The target is LptC from Bacteroidota, a periplasmic protein of the lipopolysaccharide export ABC transporter. Its site is a set of strands carrying both charged and hydrophobic side chains, bordered by loops.

Target sequence: MKIKIILTMLSFAVLIACNTKDNRSFVPGIYINNTSGNYSIADDTLNIQASVGNRFTIERKTGFNLIRNGKKEKREHETESWNAILDEKIGVLTETKRGKSLIFYPDSNMLMIGKRVYKKLN

Starting nanobody: QVQLVESGGALVQPGGSLRLSCAASGFDFDYKSMRWYRQAPGKEREWVAGMYGSSGSTSYEDSVKGRFTISRDDARNTVYLQMNSLKPEDTAVYYCNVFDFDHYWGQGTQVTVSS

The two are predicted to dock like this:
């Protein structure tokens, strides 16, 4: 007479508080892209700050050196300011003047504008 | 989309003058640095003049200093290159340039200074 032991797996559901980064909380910060090419070497910095509601301001600072005759020239600097609106559900910040999209990837600590990757500073 | 359209290139005699124009669109033109480059046949594209957007400062390649003047009209989103005392060495295709995440160029405008 063989007794079949039915093993009931008691799954202890550990309620782990969802430590989800929502898109709104990730968005503020400083983001950097570095590029080089035939005509310049550039650093591009986005300082993103929350405003009222789903509105954000972005201060863009670009530092670059033109390349002339194979030589790096003096550092030039440009600053611009953008206003933007966040669609929190999809993690997209849309700049209001040109409709430029900033796509946020909190799990990778970055945003993208087109193919350009901007890494968030810690 | 960033667009730059150069115009005003022509055939001129040595010592003559031309004004080039570059109509810009698709970016925030106000305070944006704008530049002129040129490319002579068989040569690399070279920087000629620049205007720094936030300060309005200008700079020039040594061979054009005192002859060329860069200026802008923010109401028309247009940058100009006034070229005086033109020399055969100034013969080139002239390009407008802006850096906005990348370098953007117009189609160019041909300047020919005949001897």
């Amino acid at each position: 007479m063989k007794i079949k032991i039915i093993l009931t797996m008691l799954s202890f559901a550990v309620l782990i508080a969802c430590n989800t980064k929502d898109n709104r909380s990730f968005v503020p910060g400083i983001y950097i892209n570095n590029t080089s090419g035939n005509y310049s070497i550039a650093d591009d910095t986005l300082n993103i700050q929350a405003s009222v509601g789903n509105r954000f301001t972005i201060e863009r600072k670009t530092g670059f050196n033109l390349i002339r005759n194979g030589k790096k020239e003096k550092r030039e600097h440009e600053t611009e300011s953008w206003n933007a609106i966040l669609d929190e559900k999809i993690g997209v910040l849309t700049e209001t003047k040109r409709g430029k999209s900033l796509i946020f990837y909190p799990d990778s600590n970055m945003l993208m504008i087109g193919k350009r990757v901007y890494k968030k500073l810690n | 989309q960033v667009q730059l359209v150069e115009s005003g290139g022509a055939l001129v005699q040595p010592g003559g003058s031309l004004r080039l124009s570059c109509a810009a669109s698709g970016f925030d033109f106000d305070y944006k640095s704008m530049r002129w480059y040129r490319q002579a046949p068989g040569k690399e594209r070279e920087w000629v003049a620049g205007m720094y957007g936030s300060s309005g400062s200008t700079s020039y390649e040594d061979s054009v200093k005192g002859r060329f003047t860069i200026s802008r009209d923010d109401a028309r989103n247009t940058v100009y290159l006034q070229m005086n005392s033109l020399k055969p060495e100034d013969t080139a295709v002239y390009y407008c340039n802006v850096f906005d995440f990348d370098h953007y160029w117009g189609q160019g405008t041909q300047v020919t200074v005949s001897s």

Numbering is sequential along each chain and follows no antibody scheme. All structures and binding outcomes here are computed predictions, not measurements.

At the start, the binder's CDR1 meets target E76, E78 and E80 through K32, S33 and R35, while its D28 pairs with target K97. CDR3 reaches from target R60 and R116 to Y39 and S40.

## Mutant 1

When Y104G is introduced into the starting design, the first baseline, predicted binding declines. Binder Y104 in CDR3 has no stable target contact, and the mutant cannot be placed reliably, so contacts do not explain the loss. Glycine may make the loop too flexible.

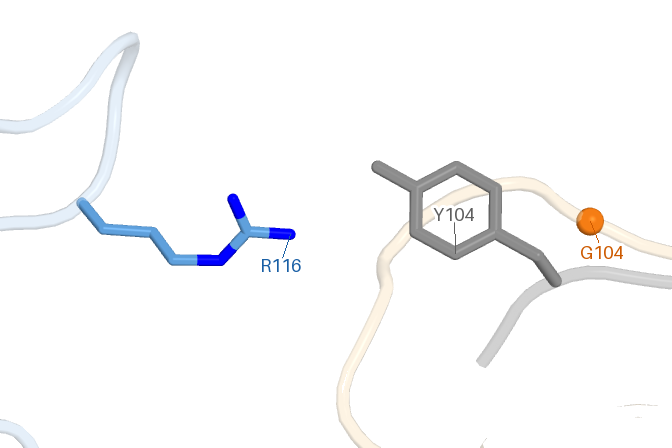
Y104G overlaid on the baseline pose near target R116, with the old side chain gray, the new orange and target residues blue. Each close-up shows one of several predicted models, with close polar atoms joined by dashes; a bond that most other predictions lack is treated as absent in the text.

## Mutant 2

With G26S/D28N/F101V/Y104P, predicted affinity worsens. The swaps remove the charge that pairs with target K97 and shrink a ring resting against target R60, W82 and Y118. The new pose is uncertain, and no single swap can be blamed.

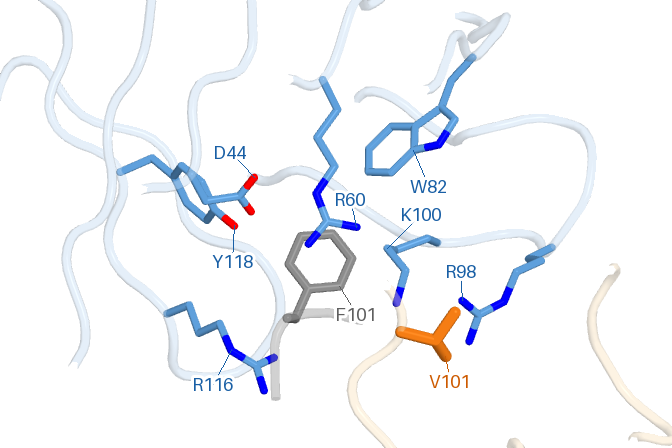
F101V overlaid on the baseline pose among target R60, W82, R116 and Y118.

## Mutant 3

The D28H/S33H/Y52L/F99V mutant is predicted to bind worse. In the baseline, binder D28 pairs with target K97, S33 hydrogen-bonds to target E78, Y52 leans on target E76, and F99 covers target A42 and T62. Changing all four leaves no dependable pose.

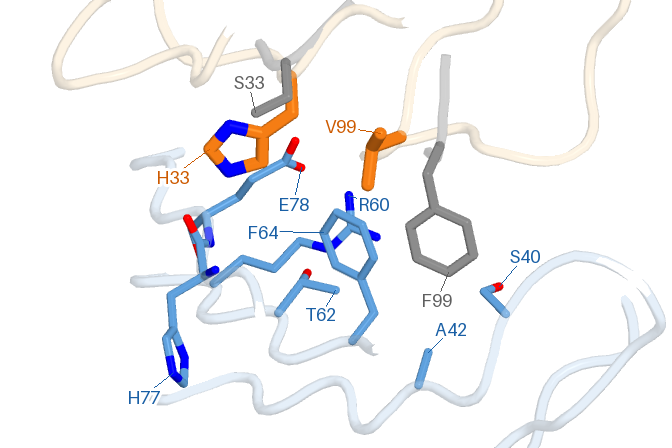
F99V and S33H overlaid on the baseline pose near target A42, T62 and E78.

## Mutant 4

The binder is altered by G26T/F27W/S33D/Y52W, and its modelled grip loosens. Binder G26 and F27 originally lie by target R98, and Y52 by target E76. The new contacts are unresolved, but aspartate at binder position 33 plausibly repels target E78.

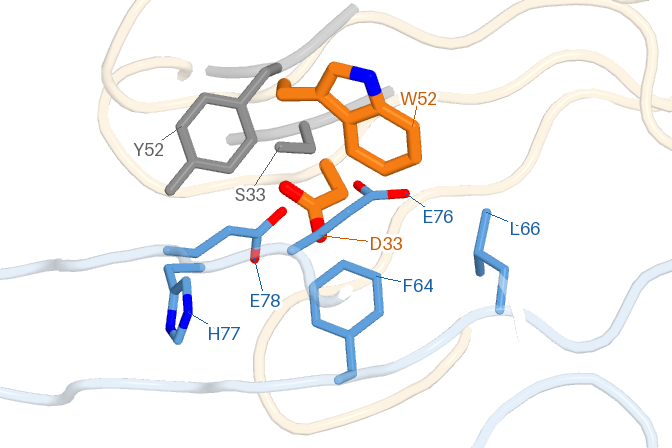
S33D and Y52W overlaid on the baseline pose near target F64, E76 and E78.

## Mutant 5

When D28S/S33R/R35L/F101S is introduced, predicted binding improves, making this the baseline. In a shifted pose, binder R33 lies against target F64 and takes over the salt bridges to E76 and E78 from binder position 35, where leucine finds no lasting partner. Binder S101 trades the ring's broad packing for hydrogen bonds to target D44 and R60, which may suit that charged patch. Binder S28 gives up the bridge to target K97.

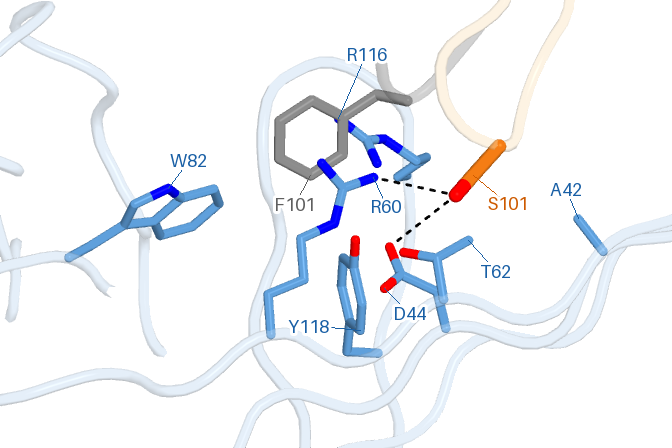
F101S among target D44, R60, W82 and R116.

## Mutant 6

With S28D/R33S/F99I/S101P, predicted affinity improves greatly, and this mutant becomes the baseline. The pose moves again. The restored binder D28 bridges to target K97 and R98, and S33 again hydrogen-bonds to target E78. In CDR3, I99 keeps the contact with target F64, while P101 sits against target D44 and R116, possibly stiffening the loop. Binder L35 now reaches target L66. The gain cannot be assigned to one swap.

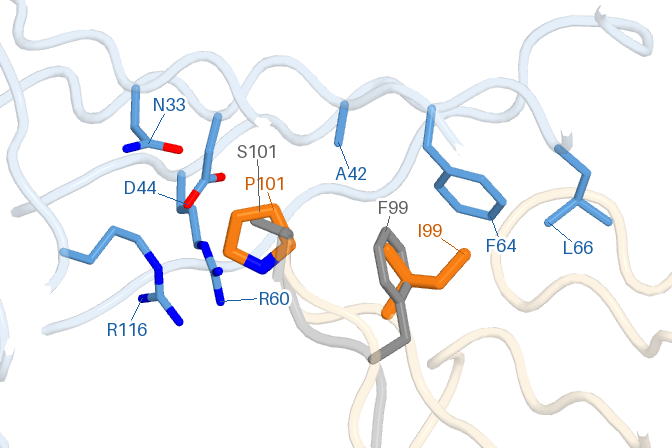
S101P and F99I near target D44, F64 and R116.

## Mutant 7

The D28L/Y31F/S54T/D100G mutant is predicted to bind far worse, with no reliable pose. It removes two binder acids: D28, paired with target K97 and R98, and D100, paired with target R60. Those losses seem likelier causes than the two milder swaps, though none is isolated.

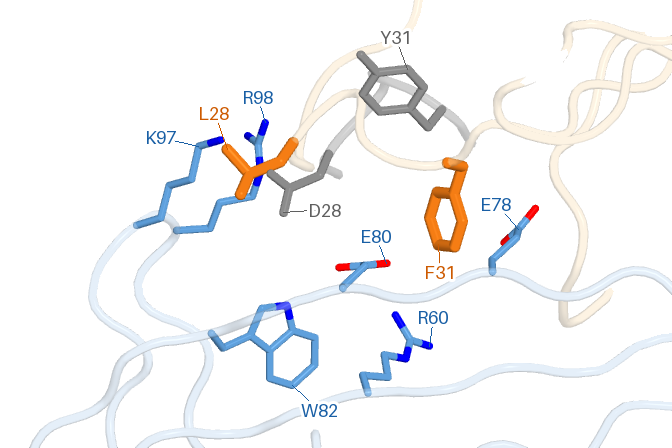
D28L and Y31F overlaid on the baseline pose near target E78, K97 and R98.

## Mutant 8

The binder is altered by D28E, and its computed grip stays about the same. Glutamate keeps both bridges to target K97 and R98. It loses the packing against K97 but avoids the like charge of target E80, effects that may cancel. The baseline keeps D28.

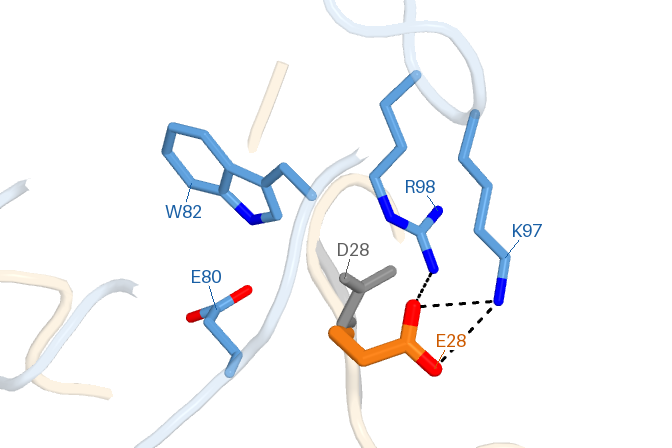
D28E near target E80, K97 and R98.

## Mutant 9

When Y31H/K32H/S55N/D100Y enters the baseline, predicted binding declines sharply. Binder K32's salt bridges to target E78 and E80 give way to histidine hydrogen bonds with target R60 and E80. Binder Y100 retains a backbone bond to target R116 but cannot form a salt bridge with R60. Lost charge pairing is the likely cost, since binder positions 31 and 55 hardly engage the target.

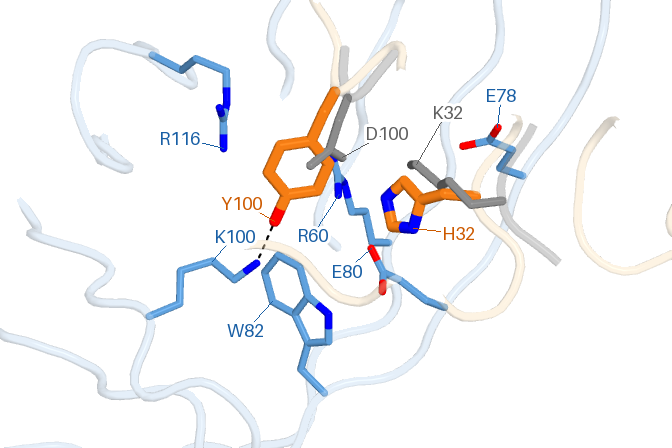
D100Y and K32H near target R60, E78, E80 and R116.

## Mutant 10

With H103E alone, predicted affinity improves, and the swap joins the baseline. Binder H103 in CDR3 rests on target Y39 and S40 and hydrogen-bonds to S40. Glutamate keeps these contacts and adds hydrogen bonds to the backbone of target N38, Y39 and S40. A carboxylate is well suited to accepting bonds from a loop's amide groups, which probably explains the gain.

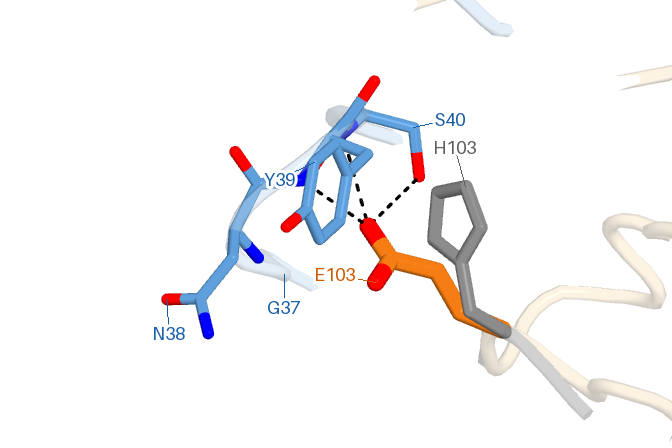
H103E beside target G37, N38, Y39 and S40.

## Mutant 11

The D28L/S33Q/S54H/D100S mutant is expected to bind far worse, and its placement is uncertain. The acids facing target K97, R98 and R60 are gone again. Larger side chains also replace the binder serines that bond to target E78 and the H77 backbone, perhaps crowding that strand.

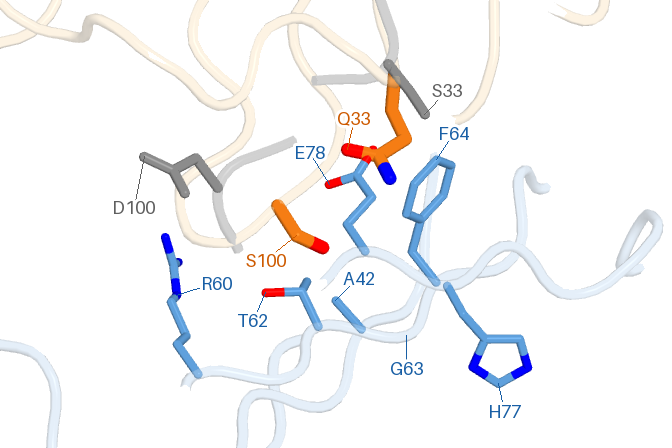
S33Q and D100S overlaid on the baseline pose near target R60, F64 and E78.

## Mutant 12

The binder is altered by Y31Q, leaving its predicted grip essentially unchanged. Both side chains only graze the target around E78, suggesting that this CDR1 position contributes little. The baseline keeps Y31.

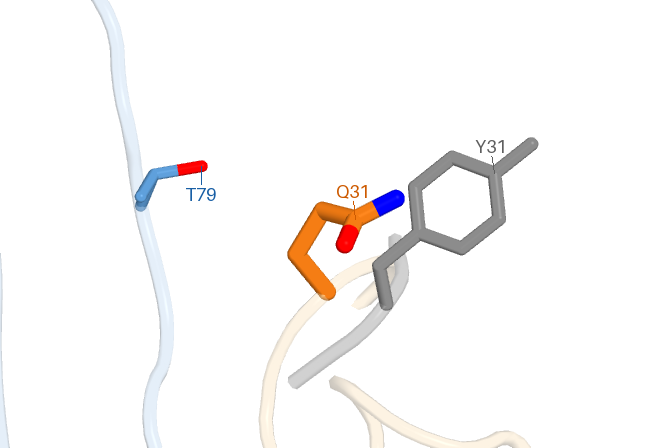
Y31Q near target T79.

## Mutant 13

When S33T/L35A/Y52Q/I99W is introduced, predicted binding falls steeply, and no trustworthy pose emerges. In the baseline, these four binder residues cover target S40, F64, L66 and E76. Alanine may be too short to reach L66 and tryptophan too bulky beside F64.

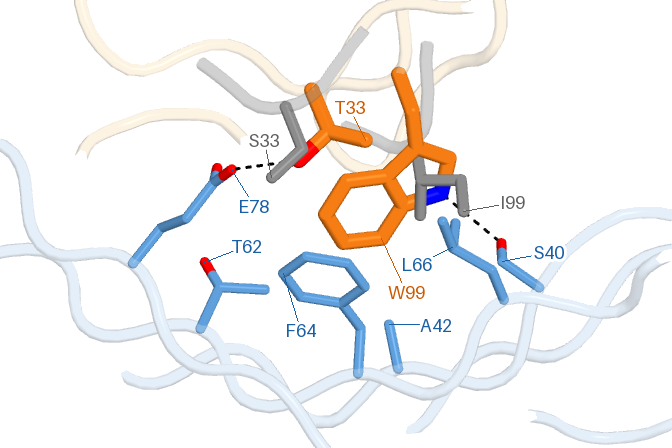
I99W and S33T near target S40, F64, L66 and E78.

## Mutant 14

With F27I/S33V/D102N/Y104H, computed affinity is much worse. Valine lacks the hydroxyl that binder S33 offers target E78, and asparagine lacks the charge that binder D102 offers target R116. Binder Y104 also bonds to that arginine. Any of these changes could matter, but the pose is too uncertain to say.

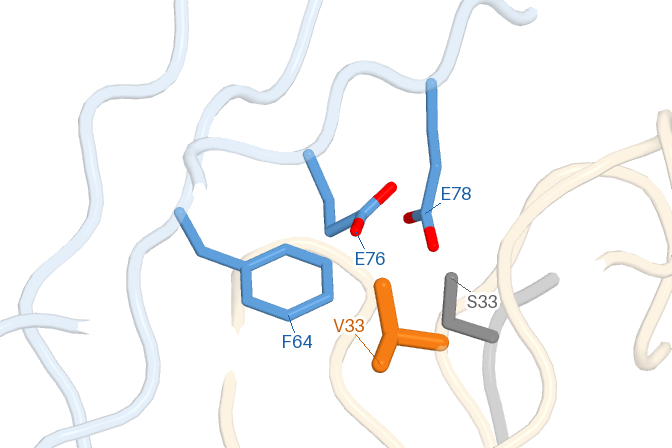
S33V overlaid on the baseline pose near target F64, E76 and E78.

## Mutant 15

The F27S/S54A/D102N/Y104M mutant is predicted to bind far worse. In a shifted pose, binder positions 102 and 104 both release target R116, position 54 loses its bond to the target H77 backbone, and position 27 loses its backbone bond to target R98. Even the unchanged binder D28 parts from target K97, so the damage appears widespread.

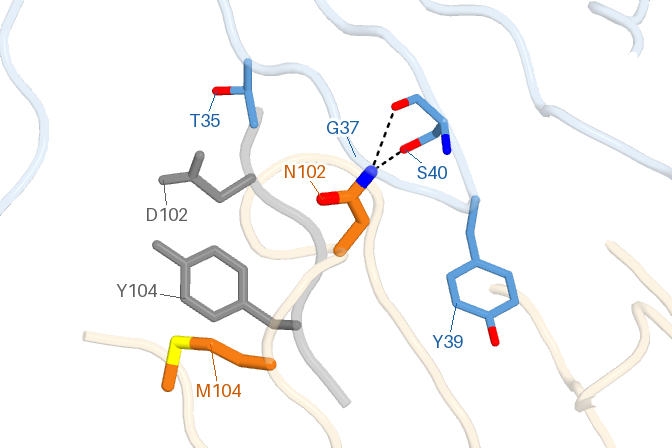
D102N and Y104M near target T35, Y39 and S40, with the baseline overlaid on the new pose.

## Mutant 16

The binder is altered by Y52F, and its modelled grip holds about steady. The CDR2 ring still lies on target E76 and now also meets F64 and L66, while binder D28 loses its packing against target K97. The hydroxyl seems dispensable, but the baseline keeps Y52.

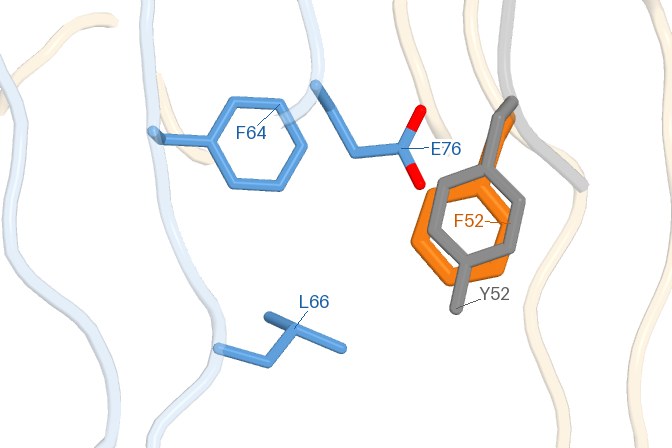
Y52F near target F64, L66 and E76.

## Mutant 17

When Y31F/Y52T/P101G/E103N is introduced, predicted binding drops sharply. The binder repositions, with F31 against target R60 and W82, and T52 bonded to target E78. Binder G101 leaves target D44 and R116, and N103 loses the hydrogen bonds to the target's N38–S40 loop. The new contacts apparently cannot make up for those lost.

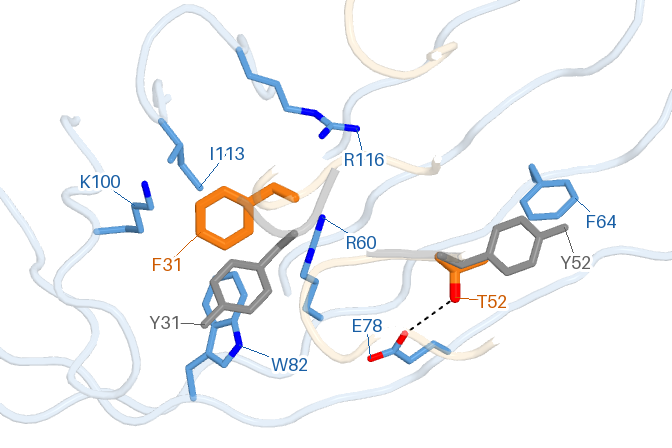
Y31F and Y52T near target R60, E78 and W82, with the baseline overlaid on the new pose.

## What the target wants

The best design is mutant 10, which differs from the start by R35L/F99I/F101P/H103E and is predicted to bind far better.

Final sequence: QVQLVESGGALVQPGGSLRLSCAASGFDFDYKSMLWYRQAPGKEREWVAGMYGSSGSTSYEDSVKGRFTISRDDARNTVYLQMNSLKPEDTAVYYCNVIDPDEYWGQGTQVTVSS

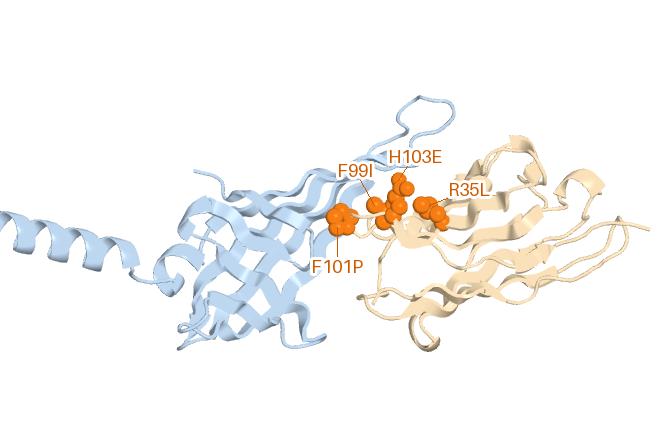
The final complex, with the target pale blue, the binder pale orange and side chains changed from the start as orange spheres.

The predictions favor a binder that matches the site's mixed charges: aspartate or glutamate at 28 for target K97 and R98, lysine at 32 for target E78, and aspartates at 100 and 102 for target R60 and R116. Glutamate at binder position 103, bonded to the target's N38–S40 backbone, is the only gain traced to a single swap.

Around target F64 and L66, they favor medium-sized hydrophobic residues, binder I99 and L35, along with P101 against target D44 and R116. Binder serines 33 and 54 supply hydrogen bonds at target E78 and H77, although R33 also appears in an improved mutant with a different pose. These preferences rest on combined swaps. Single swaps suggest that binder position 52 accepts tyrosine or phenylalanine, and position 31 tolerates glutamine.

The predictions argue against glycine at binder position 104, against an acid at 33 facing target E78, and against stripping several salt bridges or packing contacts at once.